# Minibinder design against a cyclic nucleotide-binding domain-containing protein

The target is a cyclic nucleotide-binding domain-containing protein from unclassified Armatimonadota.

Target sequence: MLYKQDHLRQSELFAELDERSLDVLAEYAENRHFVKGHLIVLEGATEVENLGLYVIISGGVEITRRMSDGSQFQLAVLGPGDCFGELSVIDGQPRSASAVAVEDTECLMLTAIDFREFLQISPKVAHNLLRVIVGRLRQTDEMIVD

Starting binder sequence: SRFERLFPHYLYVGAIIVEIYTNFIPDLTREELKNEVRKDFKEYFGDKLTDEEIEEVVDATMEEYDKEQQ

Co-folded model of the target and the binder:
């Protein structure tokens, strides 16, 4: 059995945190389960309990964005150790990007308030967040070559 | 083109860069912010984008930032 700290440590966002910092994050992290097809991040989010950062323990999540013509565009497909929901945490507002479970998925969730407070005292995590998002875009670019 | 198809993705990255800097590095002027955004795009995508394409994304990123300041 892995503890929450172990799952957080496997995430690129938190991999370099010391044990005390991981213990603090784990104290606030909540387990969440989503069945295949479940819309995890709600566009225009009206439910506070779903507004936050998610770290995937098992399963998979597709991230999409609504284009100006109403079509959906795939930003990323995420698996264990990946995170999502970060933009709403950064600016404190609901986001138009959707996250859908593409299989039964287990996550750790940190509320936007808790994670935002942590980001203000840990610039390293903020920089790691940027690297994760850049990595996703570079993966998508490589897939579009054809 | 590939750049045109991925432009929404690059603009999304730009928005995130701006949010990180404005929330966690206070007192940046607009020009300082633009320079940091450009620096990050060159670092992360200099092998995939031309300088002209980078400037186009940076300009669009700053236009979105400007709208949010209204």
């Amino acid at each position: 059995m892995l503890y929450k700290q172990d799952h957080l440590r496997q995430s690129e966002l938190f991999a370099e945190l010391d044990e005390r910092s991981l213990d603090v994050l784990a104290e606030y992290a909540e387990n969440r389960h989503f069945v295949k097809g479940h819309l995890i991040v709600l566009e225009g989010a009206t439910e506070v309990e779903n507004l936050g950062l998610y770290v995937i323990i098992s399963g998979g999540v597709e991230i999409t964005r609504r284009m100006s013509d109403g079509s959906q565009f795939q930003l990323a497909v995420l698996g264990p150790g990946d995170c999502f929901g970060e933009l709403s945490v950064i600016d404190g507002q609901p986001r138009s990007a959707s996250a859908v479970a593409v299989e039964d998925t287990e996550c750790l969730m940190l509320t936007a308030i808790d994670f935002r407070e942590f980001l203000q005292i840990s610039p390293k995590v903020a920089h790691n967040l940027l690297r994760v998002i850049v990595g996703r875009l570079r993966q998508t670019d490589e897939m579009i070559v054809d | 083109s590939r750049f045109e198809r991925l432009f929404p993705h690059y603009l999304y990255v730009g928005a995130i860069i701006v949010e990180i800097y404005t929330n966690f590095i206070p007192d940046l002027t607009r020009e300082e912010l633009k320079n940091e955004v450009r620096k990050d795009f060159k670092e992360y995508f200099g092998d995939k984008l031309t300088d002209e394409e980078i400037e186009e994304v940076v300009d669009a990123t700053m236009e979105e930032y400007d709208k949010e300041q209204q």

All structures and outcomes described here are computed predictions, unverified by measurement.

## Y44->N and D47->R

Swapping Y44->N in the binder's helix 2 and D47->R in the following loop likely disfavors complex formation. Neither this mutant nor its parent, the starting design, docks reliably, so contacts cannot explain the decline.

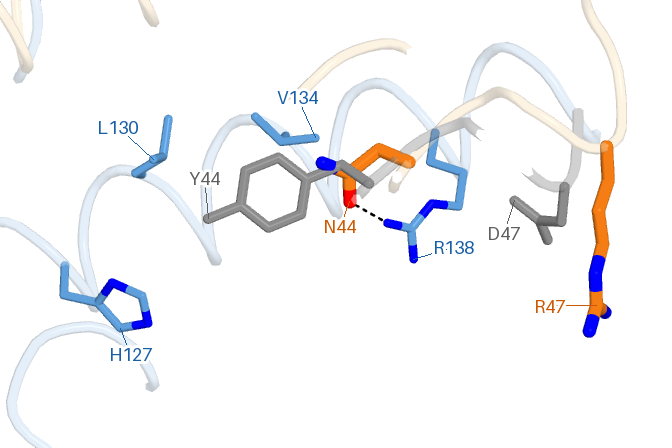
Y44->N and D47->R near target H127, L130, V134 and R138, with old side chains gray, new ones orange and target residues blue. Throughout, dashed lines are the polar contacts of just the one model drawn; only those that persist from model to model count as bonds in the text.

## H9->Y and D47->W

Carrying H9->Y in helix 1 and D47->W in the loop, the binder is predicted to bind less well than the parent. Both swaps add aromatic bulk, but with no dependable pose the cause is unclear.

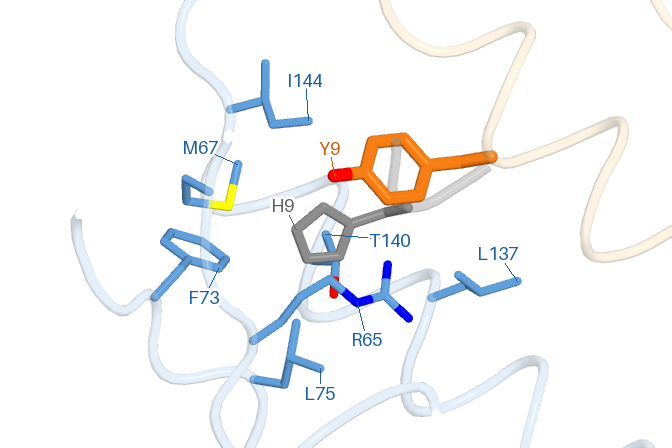
H9->Y with target R65, M67, F73, L75, L137, T140 and I144.

## F24->V and K48->G

Predicted binding strength for the F24->V, K48->G mutant is lower than for the parent. Helix 1 loses a ring and the loop loses a charge. Again, there is no settled interface to interpret.

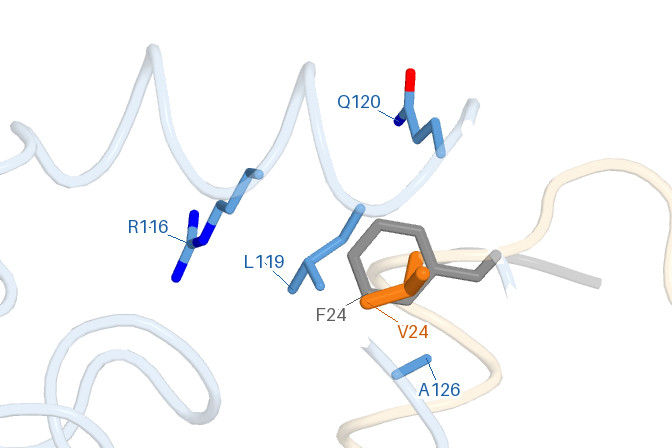
F24->V with target R116, L119, Q120 and A126.

## I20->V and F45->W

The expected effect of I20->V with F45->W is to improve binding. A defined pose appears, with V20 in helix 1 resting against target I90, A126 and L130. W45 in helix 2 lies against target V134 and R138 and hydrogen-bonds to D141.

Tryptophan offers a broader ring than phenylalanine and adds a hydrogen-bond donor, while the smaller valine may fit its nonpolar patch more easily. Either could drive the gain, and both pass into the new parent.

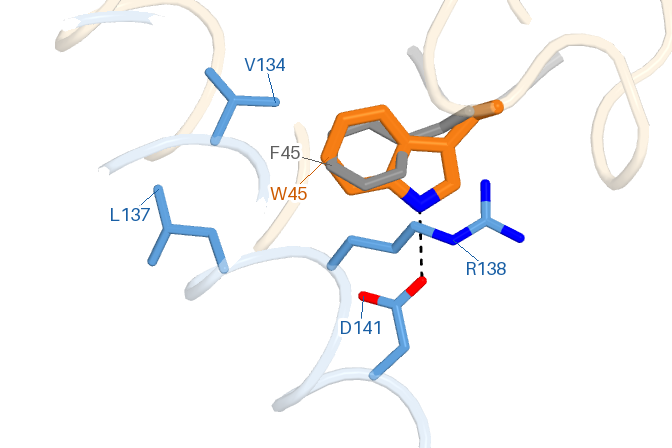
F45->W with target V134, L137, R138 and D141.

## V20->K and N23->F

The interface with V20->K and N23->F, both in helix 1, is likely far worse than the parent's. The defined pose is lost. Lysine brings a charge to where V20 meets nonpolar target I90, A126 and L130, a plausible cause. N23 only grazes target Q120, though a bulky ring there may also interfere.

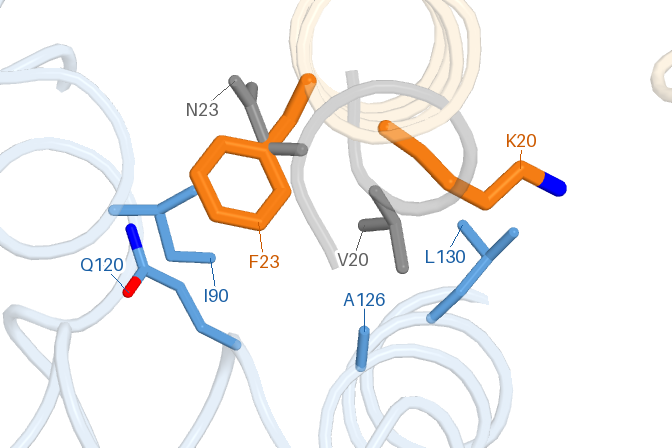
V20->K and N23->F with target I90, Q120, A126 and L130.

## L6->R and E19->Y

With L6->R and E19->Y in helix 1, predicted binding is stronger than for the parent. L6 simply leans on target I144. R6 keeps that contact, hydrogen-bonds to the I144 backbone and forms salt bridges with target D141 and D146. Binder R2 also settles against D146.

Where E19 touches target I90, Y19 extends to D91 and hydrogen-bonds to its backbone. Adding positive charge near one acidic spot and removing negative charge near another may both help. This mutant becomes the parent.

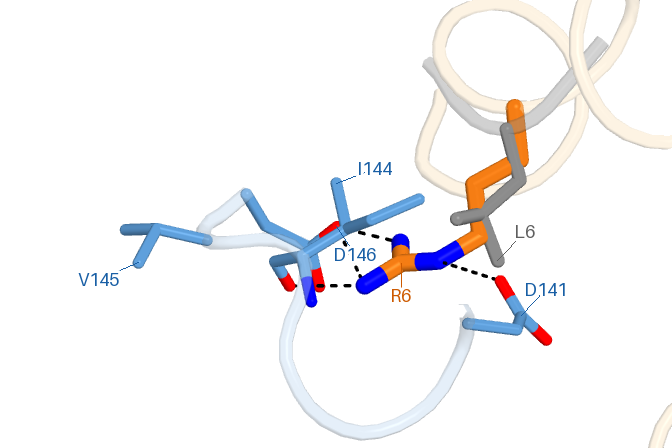
L6->R with target D141, I144, V145 and D146.

## Y10->K and K48->H

Together, Y10->K and K48->H likely disfavor complex formation strongly. In the parent, Y10 in helix 1 only brushes target D141, and loop residue K48 sits near the like charge of target R138. Both swaps look reasonable on charge alone, yet the mutant has no reliable pose. The contacts do not explain this.

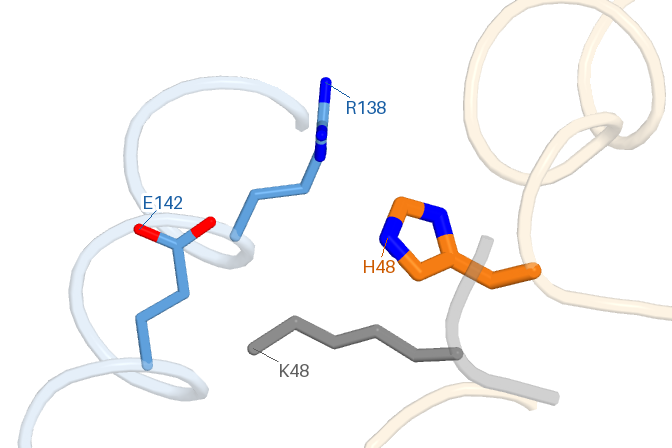
K48->H with target R138 and E142.

## Y12->L and I25->Y

Carrying Y12->L and I25->Y, the binder is predicted to be severely impaired in binding. The parent's Y12 in helix 1 contacts target P94 and L137, and I25, just past that helix, meets target A126 and H127. The mutant cannot be placed with confidence. Leucine may lack the reach needed at position 12, or tyrosine may crowd position 25.

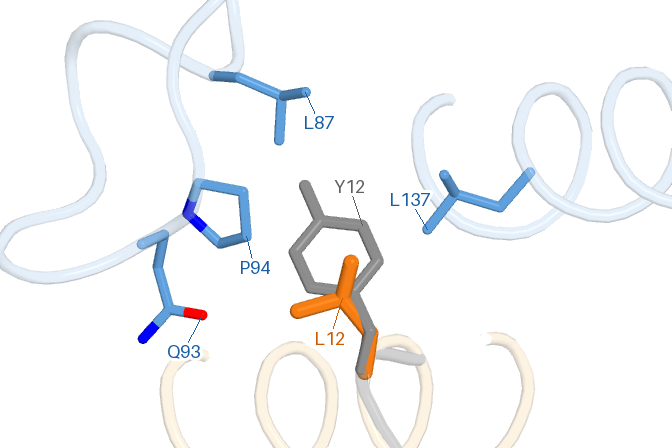
Y12->L, laid onto the parent's pose, with target L87, Q93, P94 and L137.

## W45->F and K48->L

Computed binding strength for the W45->F, K48->L mutant is far lower than for the parent. F45 still meets target V134 and R138 but loses L137 and the hydrogen bond to D141. Binder Y44 also leaves target G135.

L48 replaces a likely repulsion with packing against target R138, and binder Y19 and F24 gain contacts with target I90. The lost tryptophan therefore seems the likelier cause, although the pair does not isolate it.

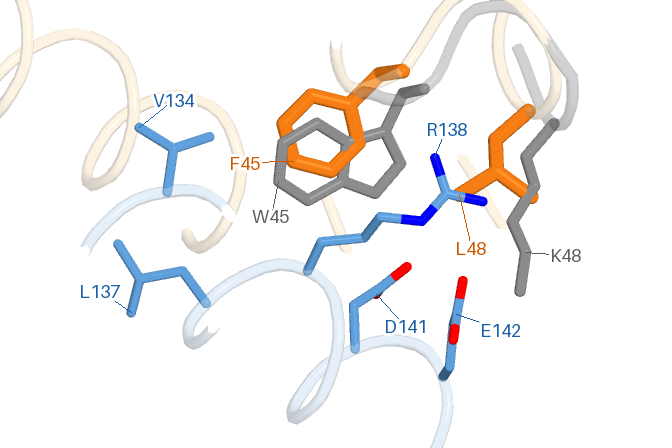
W45->F and K48->L with target V134, L137, R138, D141 and E142.

## R5->K and Y10->I

The expected effect of R5->K with Y10->I, both in helix 1, is to reduce binding. R5 lies against target D146, whereas K5 finds no steady partner. I10, like Y10, only skims target D141.

Binder P8 and H9 gain contacts with D141, but R6 loses its salt bridge there and R2 loses its hold on D146. The arginines appear to work as a network that nearby swaps can disturb.

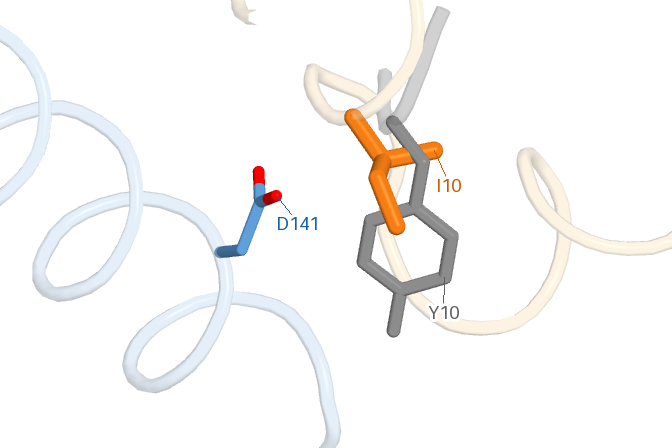
Y10->I with target D141.

## R6->N and K48->Q

The interface with R6->N and K48->Q is likely much worse than the parent's. No dependable pose remains. Short, neutral asparagine cannot reproduce the salt bridges from R6 to target D141 and D146. That loss probably outweighs any relief from removing the loop's charge near target R138.

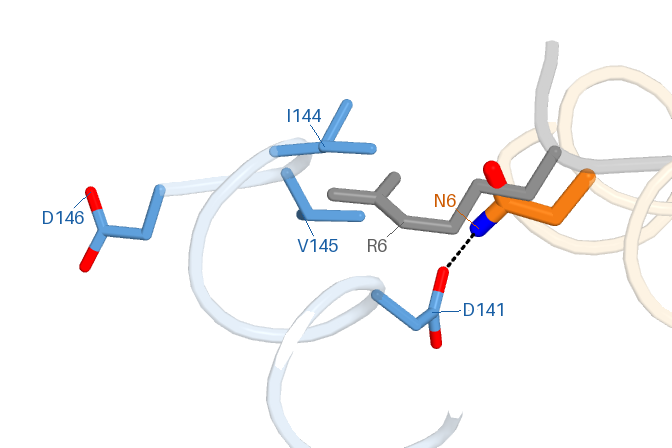
R6->N with target D141, I144, V145 and D146.

## D40->Y and K48->L

With D40->Y and K48->L in place, modelled binding is stronger than for the parent. D40 in helix 2 hardly reaches target L130, whereas Y40 covers both L130 and V134, a nonpolar surface better suited to a ring than a carboxylate. L48 lies along target R138 without lysine's repelling charge.

Binder R6 releases target I144 and D146, while R2 picks up a salt bridge to D141 and hydrogen bonds to the D141 and I144 backbones. Both swaps enter the parent. Since L48 is tolerated here, the earlier decline points more firmly to W45->F.

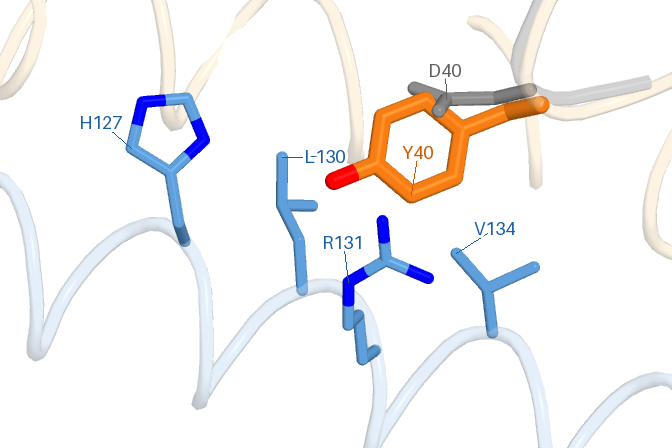
D40->Y with target H127, L130, R131 and V134.

## I16->F and W45->E

Combining I16->F and W45->E likely disfavors complex formation by a wide margin. The mutant no longer docks reliably. Glutamate removes the ring that covers target V134, L137 and R138 and brings a negative charge near D141. In helix 1, phenylalanine may also overfill the space I16 occupies against target L87 and D91.

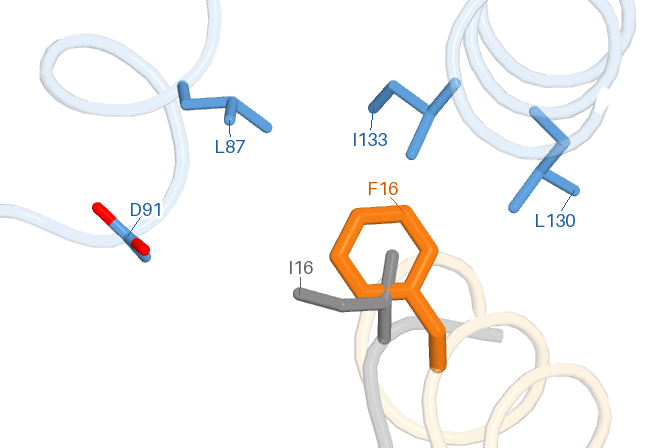
I16->F with target L87, D91, L130 and I133.

## N23->L and Y44->L

Carrying N23->L and Y44->L, the binder is expected to bind far less well than the parent. N23 has a backbone-mediated hydrogen bond with target Q120, and Y44 has one with target R138 while spanning V134, G135 and R138. The mutant has no settled pose. A flat ring may cover the shallow surface at G135 better than leucine does, though either swap could be responsible.

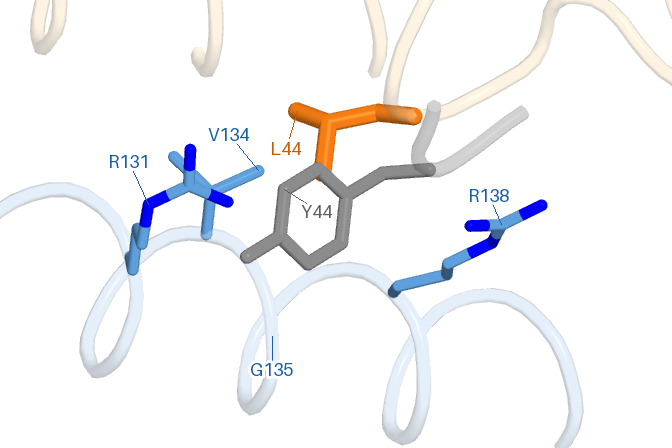
Y44->L with target R131, V134, G135 and R138.

## Y12->R and Y19->E

Predicted binding strength for the Y12->R, Y19->E mutant is about level with the parent's. Y12 contacts target L87 and L137 and hydrogen-bonds to D91, and R12 trades all this for a salt bridge to D91. E19 only grazes target I90, losing tyrosine's hydrogen bonds to the I90 backbone and R116.

Binder F24 gains target R116, while binder E43 loses its salt bridge to target R131. Gains may offset losses, or both positions may be permissive. The parent keeps its tyrosines.

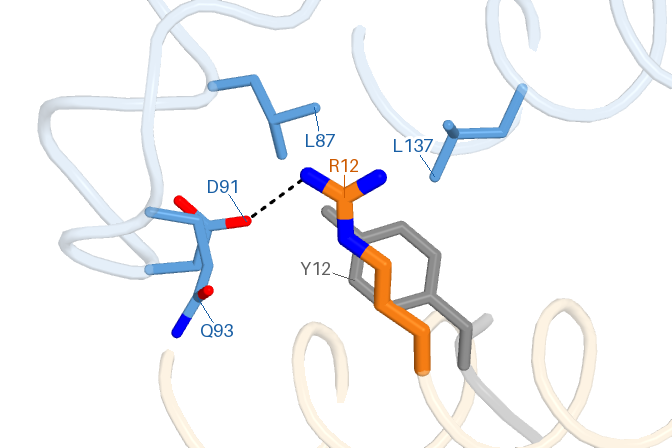
Y12->R with target L87, D91, Q93 and L137.

## I25->V and Y40->I

The expected effect of I25->V with Y40->I is to reduce binding. I40 still covers target L130 and V134, but the shorter V25 loses target H127 and scarcely reaches A126. Contacts also shift along helix 1, where Y12 loses its hydrogen bond to target D91. Reduced reach at position 25 is a plausible cause, though losing the ring at 40 may contribute.

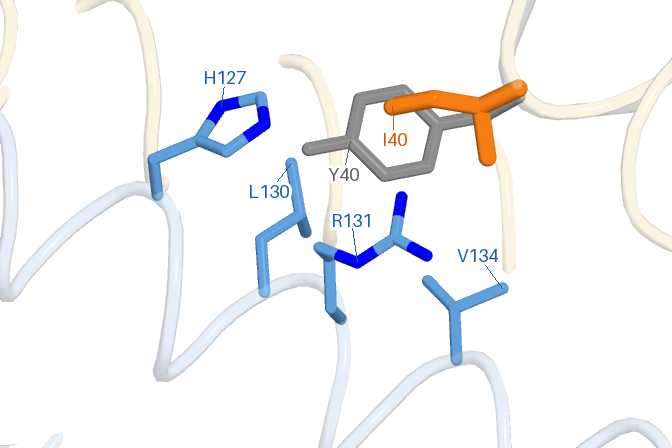
Y40->I with target H127, L130, R131 and V134.

## I20->V, F45->W, L6->R, E19->Y, D40->Y and K48->L together

The best design carries these six swaps. It has a confidently modelled interface and is predicted to bind far better than the start.

Final binder sequence: SRFERRFPHYLYVGAIIVYVYTNFIPDLTREELKNEVRKYFKEYWGDLLTDEEIEEVVDATMEEYDKEQQ

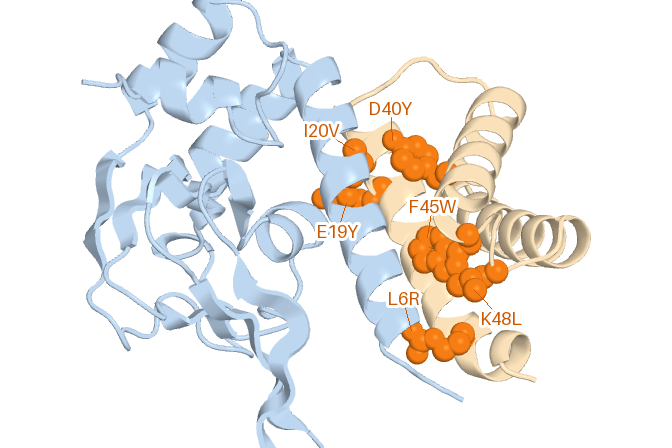
The final complex, with the target pale blue, the binder pale orange and side chains that differ from the start as orange spheres.

The predictions favor nonpolar coverage of the target helix bearing A126, L130, V134 and L137. Binder V13, I17, V20 and I25 supply aliphatic contacts, while Y21, Y40, Y44 and W45 supply rings. Tryptophan at 45 has the best support, probably because it combines packing with a hydrogen bond to target D141.

At the edges, they favor arginines at binder positions 2, 5 and 6 facing target D141 and D146, and leucine at 48 beside target R138. Binder positions 12 and 19 accept either two tyrosines or arginine with glutamate.

Because the swaps come in pairs, individual cautions are inferences. The predictions argue against charge at binder position 20 or 45, extra bulk at 16, a change of size at 25, shrinking the aromatics at 44 and 45, and replacing Y10 or the arginines at 5 and 6.